# Fitting a nanobody to primosomal replication protein N

The starting design is a nanobody that lays its CDR3 loop across the strands of primosomal replication protein N, from a Betaproteobacteria bacterium. All structures and binding outcomes here are computed, not measured.

Target: MAGLAARLNQVRLSVTLSEKKAKRFTPGGLPVLELTVSYSGEVQEAGSGRQIQMTAKAKAVGQIAERIDEIPLGAELCALGFLAAARLNSKQLIFHITDFELE

Starting nanobody: EVQLLESGGGEVQPGGSLRLSCAASGFTISDYTMSWYRQAPGKQREWVSYILADGNTYYAESVKGRFTISRDNAKNTLYLQMSSLRAEDTAVYYCAKDKYPDEEYPYVEDISVWGQGTLVTVKP

The two are predicted to dock like this:
Amino acid sequence: MAGLAARLNQVRLSVTLSEKKAKRFTPGGLPVLELTVSYSGEVQEAGSGRQIQMTAKAKAVGQIAERIDEIPLGAELCALGFLAAARLNSKQLIFHITDFELE
Amino acid sequence: EVQLLESGGGEVQPGGSLRLSCAASGFTISDYTMSWYRQAPGKQREWVSYILADGNTYYAESVKGRFTISRDNAKNTLYLQMSSLRAEDTAVYYCAKDKYPDEEYPYVEDISVWGQGTLVTVKP
């Protein structure tokens, strides 16, 4: 099974941690954090700068949830992860954070 | 009215197999996390398995590799296929429905409906 490339679903985003719900656990003991993150910055689109100011729902699951649980609100992170629908057939996307660095 | 009705329990020899069914009414099972729990005599109810609305499945370590959760959305029915049964699997088995249809991960405190249970006895 060597050599097959995975289908890409990667997001890297500079965010401020703006909300953090209390950590909860699945029946099997997996920690889950539900988060809100915010972004403010300029991006290039069609050769022009565009100012973006947005919030997004995010989630951290497993050991990364334990790490983020220690981070105070207002912290700035370079977050890595993937996007998934909130539920089957939902148009709502959740940013699943799998790693981060403090900025 | 939301209802969950389990069936398929019975006596079995060690190493045997059973398939439990949970017929659901009053809601669409594919919209919710559905789970199996069990309670042995004198013990607390413990989690066995769940299936998320998106179809991903999860198992307690004690049953991983031996039990398979599945559902038939057309029949609105949840299943637990049990194999390689052991005496410690003897318990009343319950199916359960999570409170919210939008949950991507279930939480221990969010079960809203329980079935009445079906007894599985694995002979010593």

Numbering is sequential along each chain, and residues are the nanobody's unless marked as the target's. Trp47 and Tyr50 rest against target Pro27, Tyr105 and Tyr107 cover target Val32, and acidic CDR3 residues pair with target Arg24, Lys59 and Arg87. Each step modifies the baseline, the best design so far.

## Around target Pro27 and Arg24

Problem 1: Tyr50 touches target Thr26 and Pro27; Val108 touches that proline and hydrogen-bonds to target Phe25, backbone to backbone. Do Tyr50 to Leu and Val108 to Phe improve binding?

Solution: No, predicted binding is far worse, with no reliable pose. Tyrosine's flat ring may suit the proline better than leucine does.

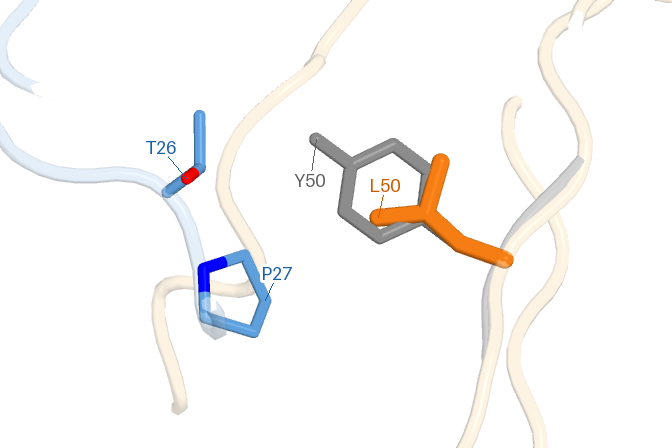
Tyr50 to Leu, overlaid on the baseline pose near target Thr26 and Pro27 (old side chain gray, new orange, target blue). The close-ups each come from a single predicted structure, whose polar contacts are dashed; the discussion ignores those that don't recur across predictions.

Problem 2: Pro106 meets target Pro27, and Glu109 pairs with target Arg24. Do Pro106 to Asp and Glu109 to Asp make a stronger binder or a weaker one?

Solution: A far weaker one, the model predicts, and its placement is uncertain. Losing proline may loosen the loop.

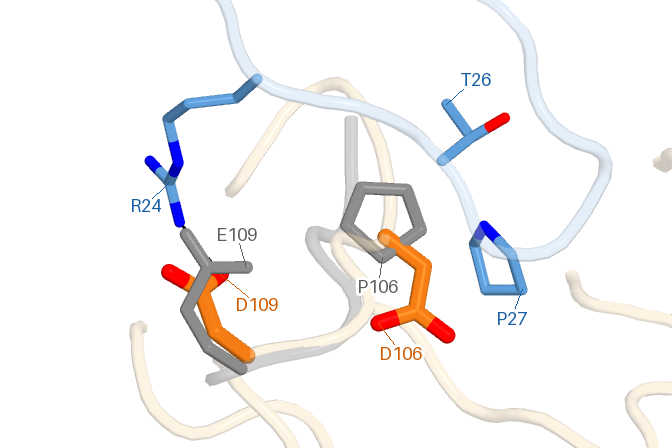
Pro106 to Asp and Glu109 to Asp near target Arg24 and Pro27.

Problem 3: Glu104 contacts target Lys59 and His96, Tyr107 contacts target Arg24, Val32 and Glu34, and Asp110 pairs with that arginine. Would Glu104 to Asp, Tyr107 to Trp and Asp110 to Leu be a step backward?

Solution: Yes, modelled binding worsens, without a dependable pose. Leucine cannot form a salt bridge, which may contribute.

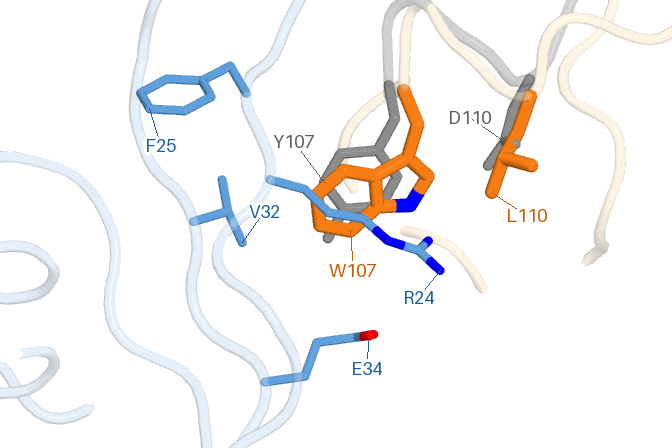
Tyr107 to Trp and Asp110 to Leu near target Arg24 and Val32.

Problem 4: Tyr50 and Val108 touch target Pro27, while Asp110 pairs with target Arg24. Do Tyr50 to Leu, Val108 to Leu and Asp110 to Tyr help?

Solution: No, predicted binding falls sharply, and no clear pose emerges. Losing both ring packing and a charge pair is plausibly costly.

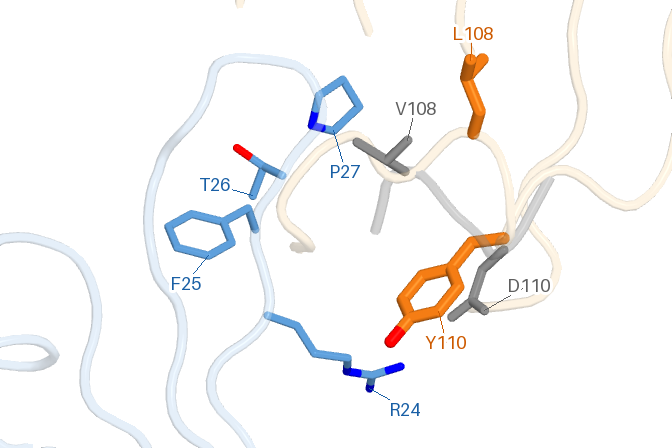
Asp110 to Tyr and Val108 to Leu, overlaid on the baseline pose near target Arg24 and Pro27.

## Across the target's strands

Problem 5: Ala53 grazes target Leu88, Glu104 pairs with target Lys59, and Val108 meets target Pro27. Do Ala53 to Met, Glu104 to Lys and Val108 to Leu strengthen or weaken binding?

Solution: They weaken it in the model, leaving the pose unsettled. The new lysine may repel target Lys59.

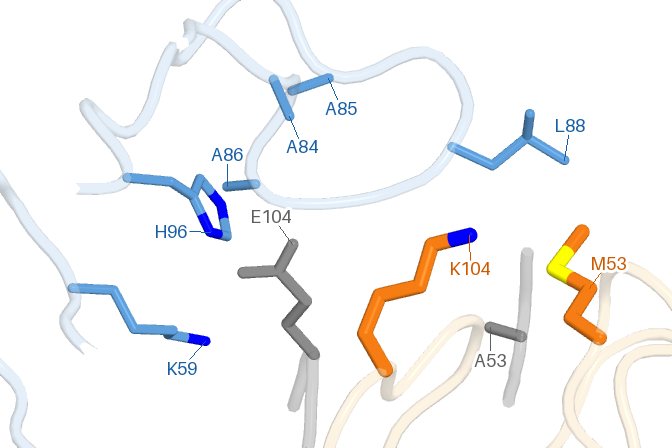
Glu104 to Lys and Ala53 to Met near target Lys59, Leu88 and His96.

Problem 6: Glu104 reaches target Lys59 and His96, and Tyr107 hydrogen-bonds to target Glu34. Would Glu104 to Asp and Tyr107 to Phe be a setback?

Solution: No, predicted binding improves, and both enter the baseline. Asp104 keeps only the salt bridge to target Lys59. Phe107 loses the hydrogen bond but packs against target Phe25 as well as Arg24 and Val32. Tyr105 gains target Leu30, while Pro106 eases off target Pro27. Better ring packing may outweigh the lost hydrogen bonds, though neither substitution is tested alone.

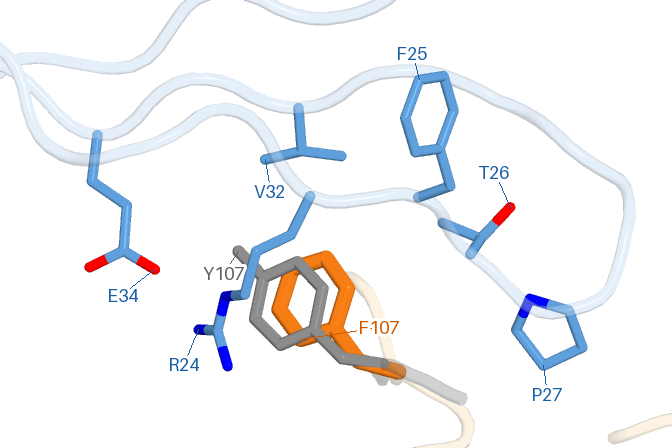
Tyr107 to Phe near target Arg24, Phe25, Val32 and Glu34.

Problem 7: Tyr50 touches target Pro27, while Phe107 and Glu109 contact target Arg24. Do Tyr50 to Ile, Phe107 to Tyr and Glu109 to Asp improve binding?

Solution: No, computed binding is much worse. Without a trustworthy pose, contacts cannot say why.

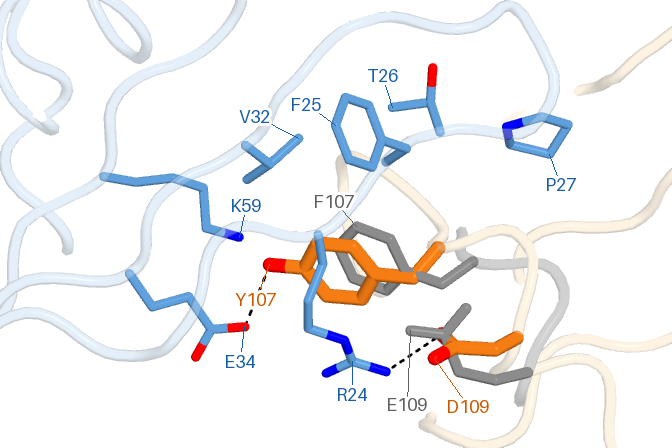
Phe107 to Tyr and Glu109 to Asp near target Arg24 and Glu34.

Problem 8: Pro101 grazes target Arg87, and Asp104 pairs with target Lys59. Is the Pro101 to Glu, Asp104 to Glu variant stronger or weaker?

Solution: Neither; predicted binding is similar, so the baseline stays. Glu101 still grazes the arginine and Glu104 loses the salt bridge. A new hydrogen bond from Asp102 to target Leu88's backbone may compensate.

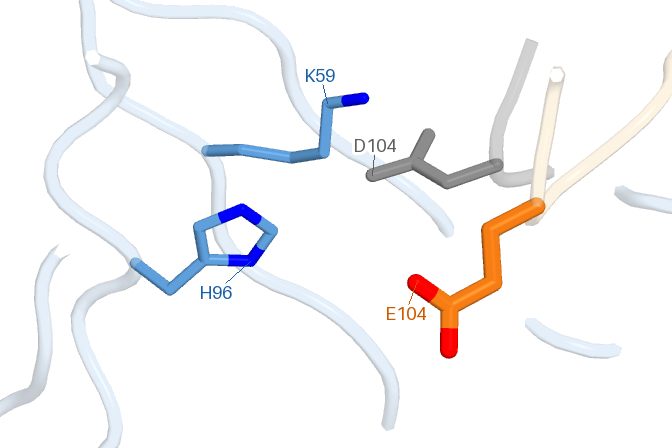
Asp104 to Glu near target Lys59 and His96.

Problem 9: Tyr50 rests on target Pro27, and Phe107 on target Arg24, Phe25 and Val32. Would Tyr50 to Asn and Phe107 to Tyr be a step backward?

Solution: Yes, a large one in the model, with no convincing pose. Every replacement of Tyr50 accompanies a steep decline, suggesting its ring matters.

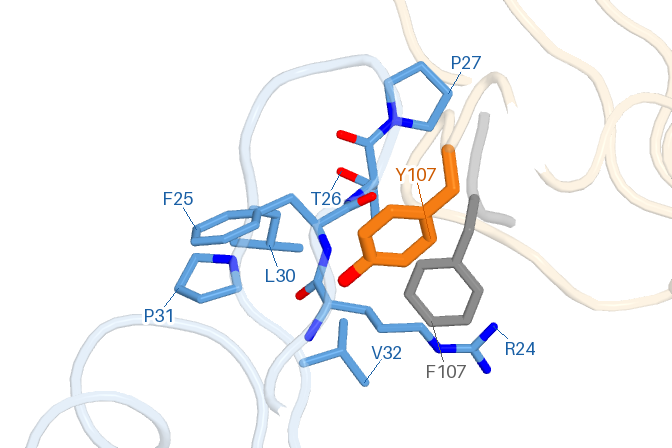
Phe107 to Tyr, overlaid on the baseline pose near target Arg24, Phe25 and Val32.

Problem 10: Tyr105 covers target Thr26, Leu30, Val32 and Val61; Phe107 and Asp110 contact target Arg24. Do Tyr105 to Arg, Phe107 to Ala and Asp110 to Glu help?

Solution: No, predicted binding is far worse and the placement unreliable. Removing both rings probably strips away central hydrophobic packing.

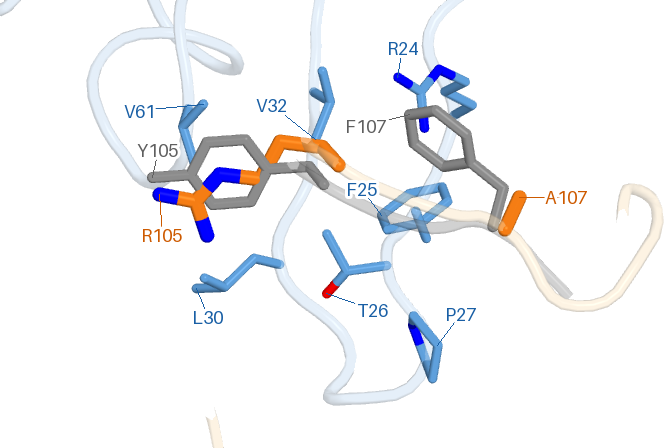
Tyr105 to Arg and Phe107 to Ala near target Leu30, Val32 and Val61.

Problem 11: Asp31 and Asn56 lack steady target contacts, while Asp104 pairs with target Lys59. Do Asp31 to Ser, Asn56 to Ser and Asp104 to Glu strengthen or weaken binding?

Solution: Neither; modelled binding is about equal, and none is kept. Glu104 merely brushes target His96, suggesting the salt bridge is dispensable.

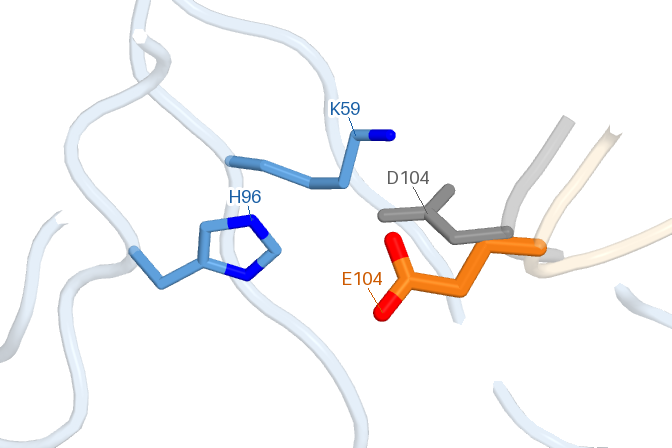
Asp104 to Glu beside target Lys59 and His96.

## Between the strands and the target's Arg87 loop

Problem 12: Pro101 grazes target Arg87, and Phe107 covers target Arg24, Phe25 and Val32. Would Pro101 to Trp and Phe107 to Tyr be a setback?

Solution: Yes, predicted binding worsens, although Trp101 packs against target Arg87 and Pro106 and Val108 regain contacts. Tyr107 trades target Phe25 for a hydrogen bond to target Glu34, and Tyr105 loses target Val32. How these two rings sit may matter more than the added contacts.

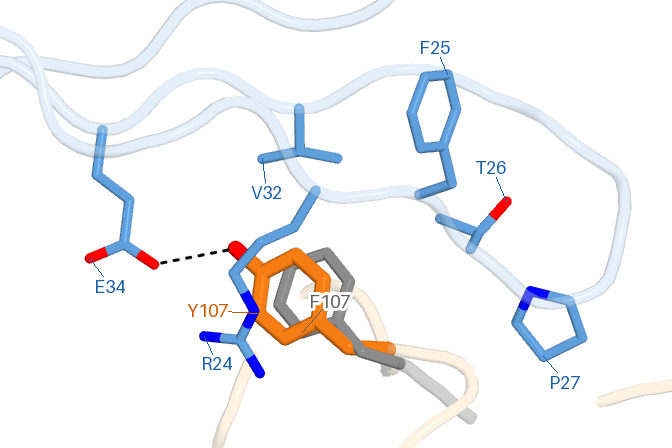
Phe107 to Tyr near target Phe25, Val32 and Glu34.

Problem 13: Neither Glu103 nor Ser112 steadily touches the target. Do Glu103 to Thr and Ser112 to Asp improve binding?

Solution: Yes, in the model, and both join the baseline. Neither makes a steady contact, but Pro101 gains a backbone hydrogen bond to target Arg87. The effect seems indirect, perhaps through loop shape or less repulsion from target Glu34, which lies near Glu103 in the starting design.

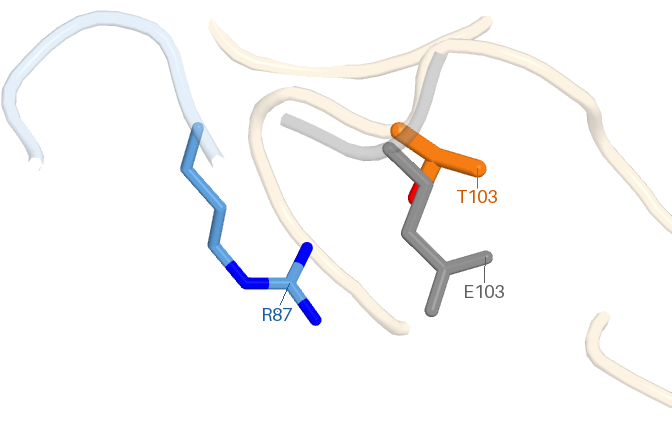
Glu103 to Thr near target Arg87.

Problem 14: Pro106 skims target Phe25, Thr26 and Pro27, while Phe107 lies against the strands. Do Pro106 to Leu and Phe107 to Gly give a stronger binder or a weaker one?

Solution: A far weaker one by prediction, with no settled pose. Glycine likely leaves a gap and slackens the loop.

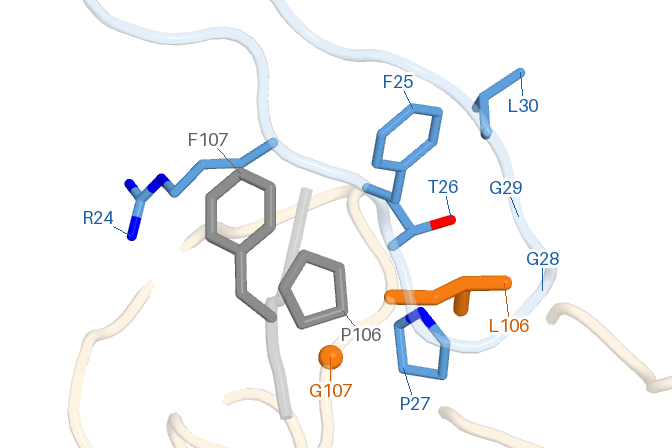
Phe107 to Gly and Pro106 to Leu, overlaid on the baseline pose near target Phe25 and Pro27.

Problem 15: Asp104 pairs with target Lys59, Pro106 skims target Pro27, and Phe107 covers target Arg24, Phe25 and Val32. Would Asp104 to Glu, Pro106 to Leu and Phe107 to Leu be a step backward?

Solution: Yes, computed binding drops steeply. Glu104 keeps the bridge, Leu106 meets target Pro27, and Val108 and Glu109 gain contacts. However, Leu107 misses target Phe25, Tyr105 loses target Leu30, and Pro101 loses its hydrogen bond. Leucines may be poor stand-ins for a rigid proline and a flat ring.

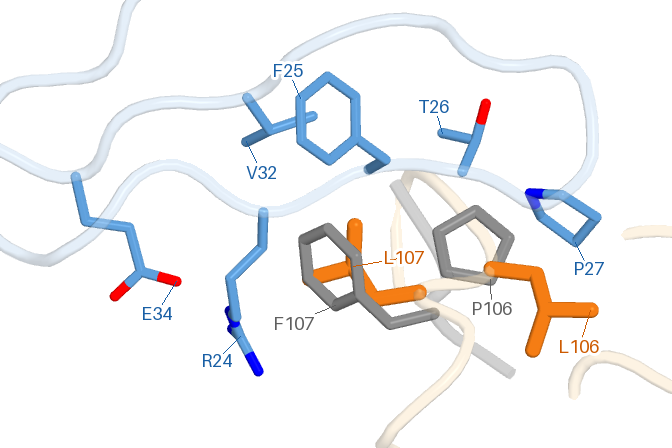
Phe107 to Leu and Pro106 to Leu near target Phe25, Pro27 and Val32.

Problem 16: Ala53 and Asp54 have no steady target contacts; Asp102 lies against target Arg87 and Leu88. Do Ala53 to Ser, Asp54 to Gly and Asp102 to Gly improve binding?

Solution: Yes, predicted binding improves, and all three carry forward. Gly102 only brushes target Leu88, but Asp31 now packs against that leucine and Pro101 hydrogen-bonds to it, backbone to backbone. Pro101's bond to target Arg87 and Asp104's salt bridge disappear. Glycine may let the loop settle differently, though Ser53 and Gly54 could contribute without steady contacts.

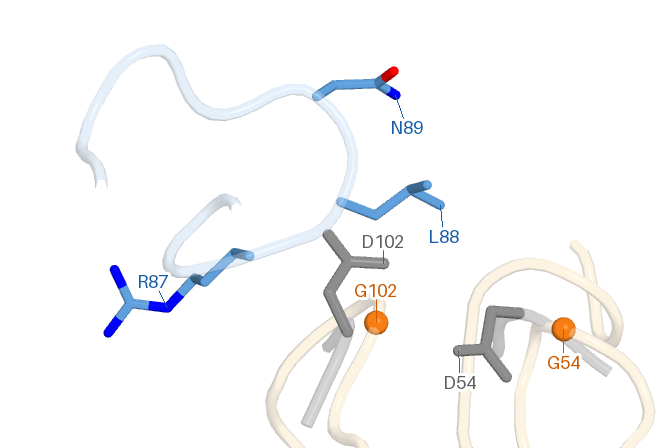
Asp102 to Gly and Asp54 to Gly near target Arg87, Leu88 and Asn89.

Problem 17: Pro101 nestles against target Arg87 and Leu88, and Pro106 skims target Pro27. Is the Pro101 to Lys, Pro106 to Leu variant stronger or weaker?

Solution: Weaker, the model predicts. Leu106 meets target Pro27 and Asp104 regains its bridge, but Lys101 hardly reaches target Arg87, and Asp31 and Tyr100 lose their packing on that loop. Charge repulsion and lost rigidity are plausible causes.

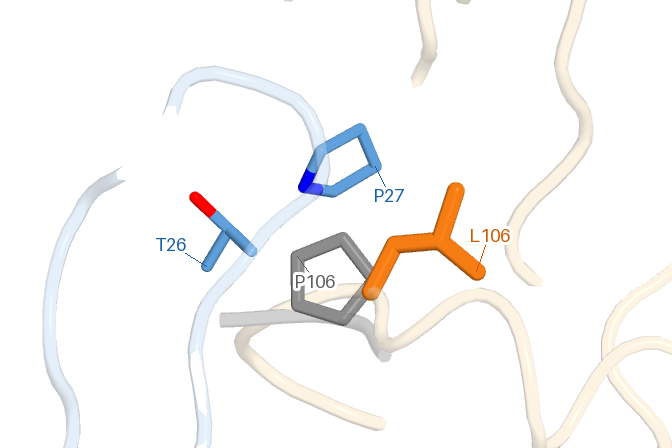
Pro106 to Leu near target Thr26 and Pro27.

## The whole interface

The best design comes from step 16 and carries the substitutions of steps 6, 13 and 16. It is predicted to bind far better than the start, with moderate confidence in its modelled interface.

Final nanobody: EVQLLESGGGEVQPGGSLRLSCAASGFTISDYTMSWYRQAPGKQREWVSYILSGGNTYYAESVKGRFTISRDNAKNTLYLQMSSLRAEDTAVYYCAKDKYPGTDYPFVEDIDVWGQGTLVTVKP

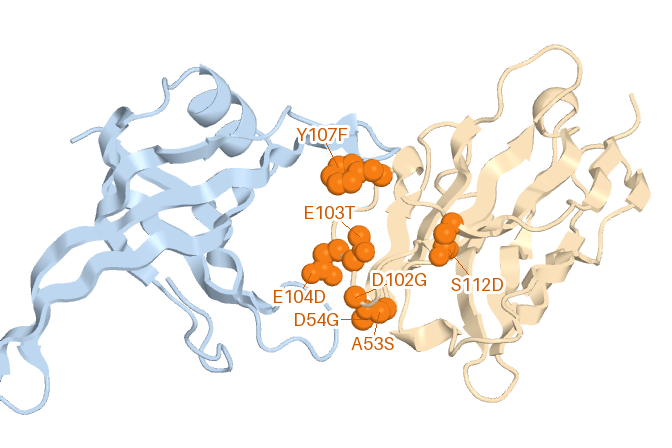
The final complex, with the target pale blue, the nanobody pale orange and substituted side chains as orange spheres.

The predictions favor an aromatic core: Trp47 and Tyr50 on target Pro27, Tyr105 across target Thr26, Leu30, Val32 and Val61, and Phe107 against target Arg24, Phe25, Thr26 and Val32. At the edges, they favor acidic Asp110 beside target Arg24, with Asp31, Tyr100 and Pro101 fitted against the target's Arg87 and Leu88. Position 104 appears to accept either acid, and its salt bridge seems optional.

The predictions disfavor designs that replace Tyr50, Pro106, Phe107 or Asp110, or put positive charge at 101, 104 or 105. Because substitutions always come in groups here, each of these single-position preferences remains an inference.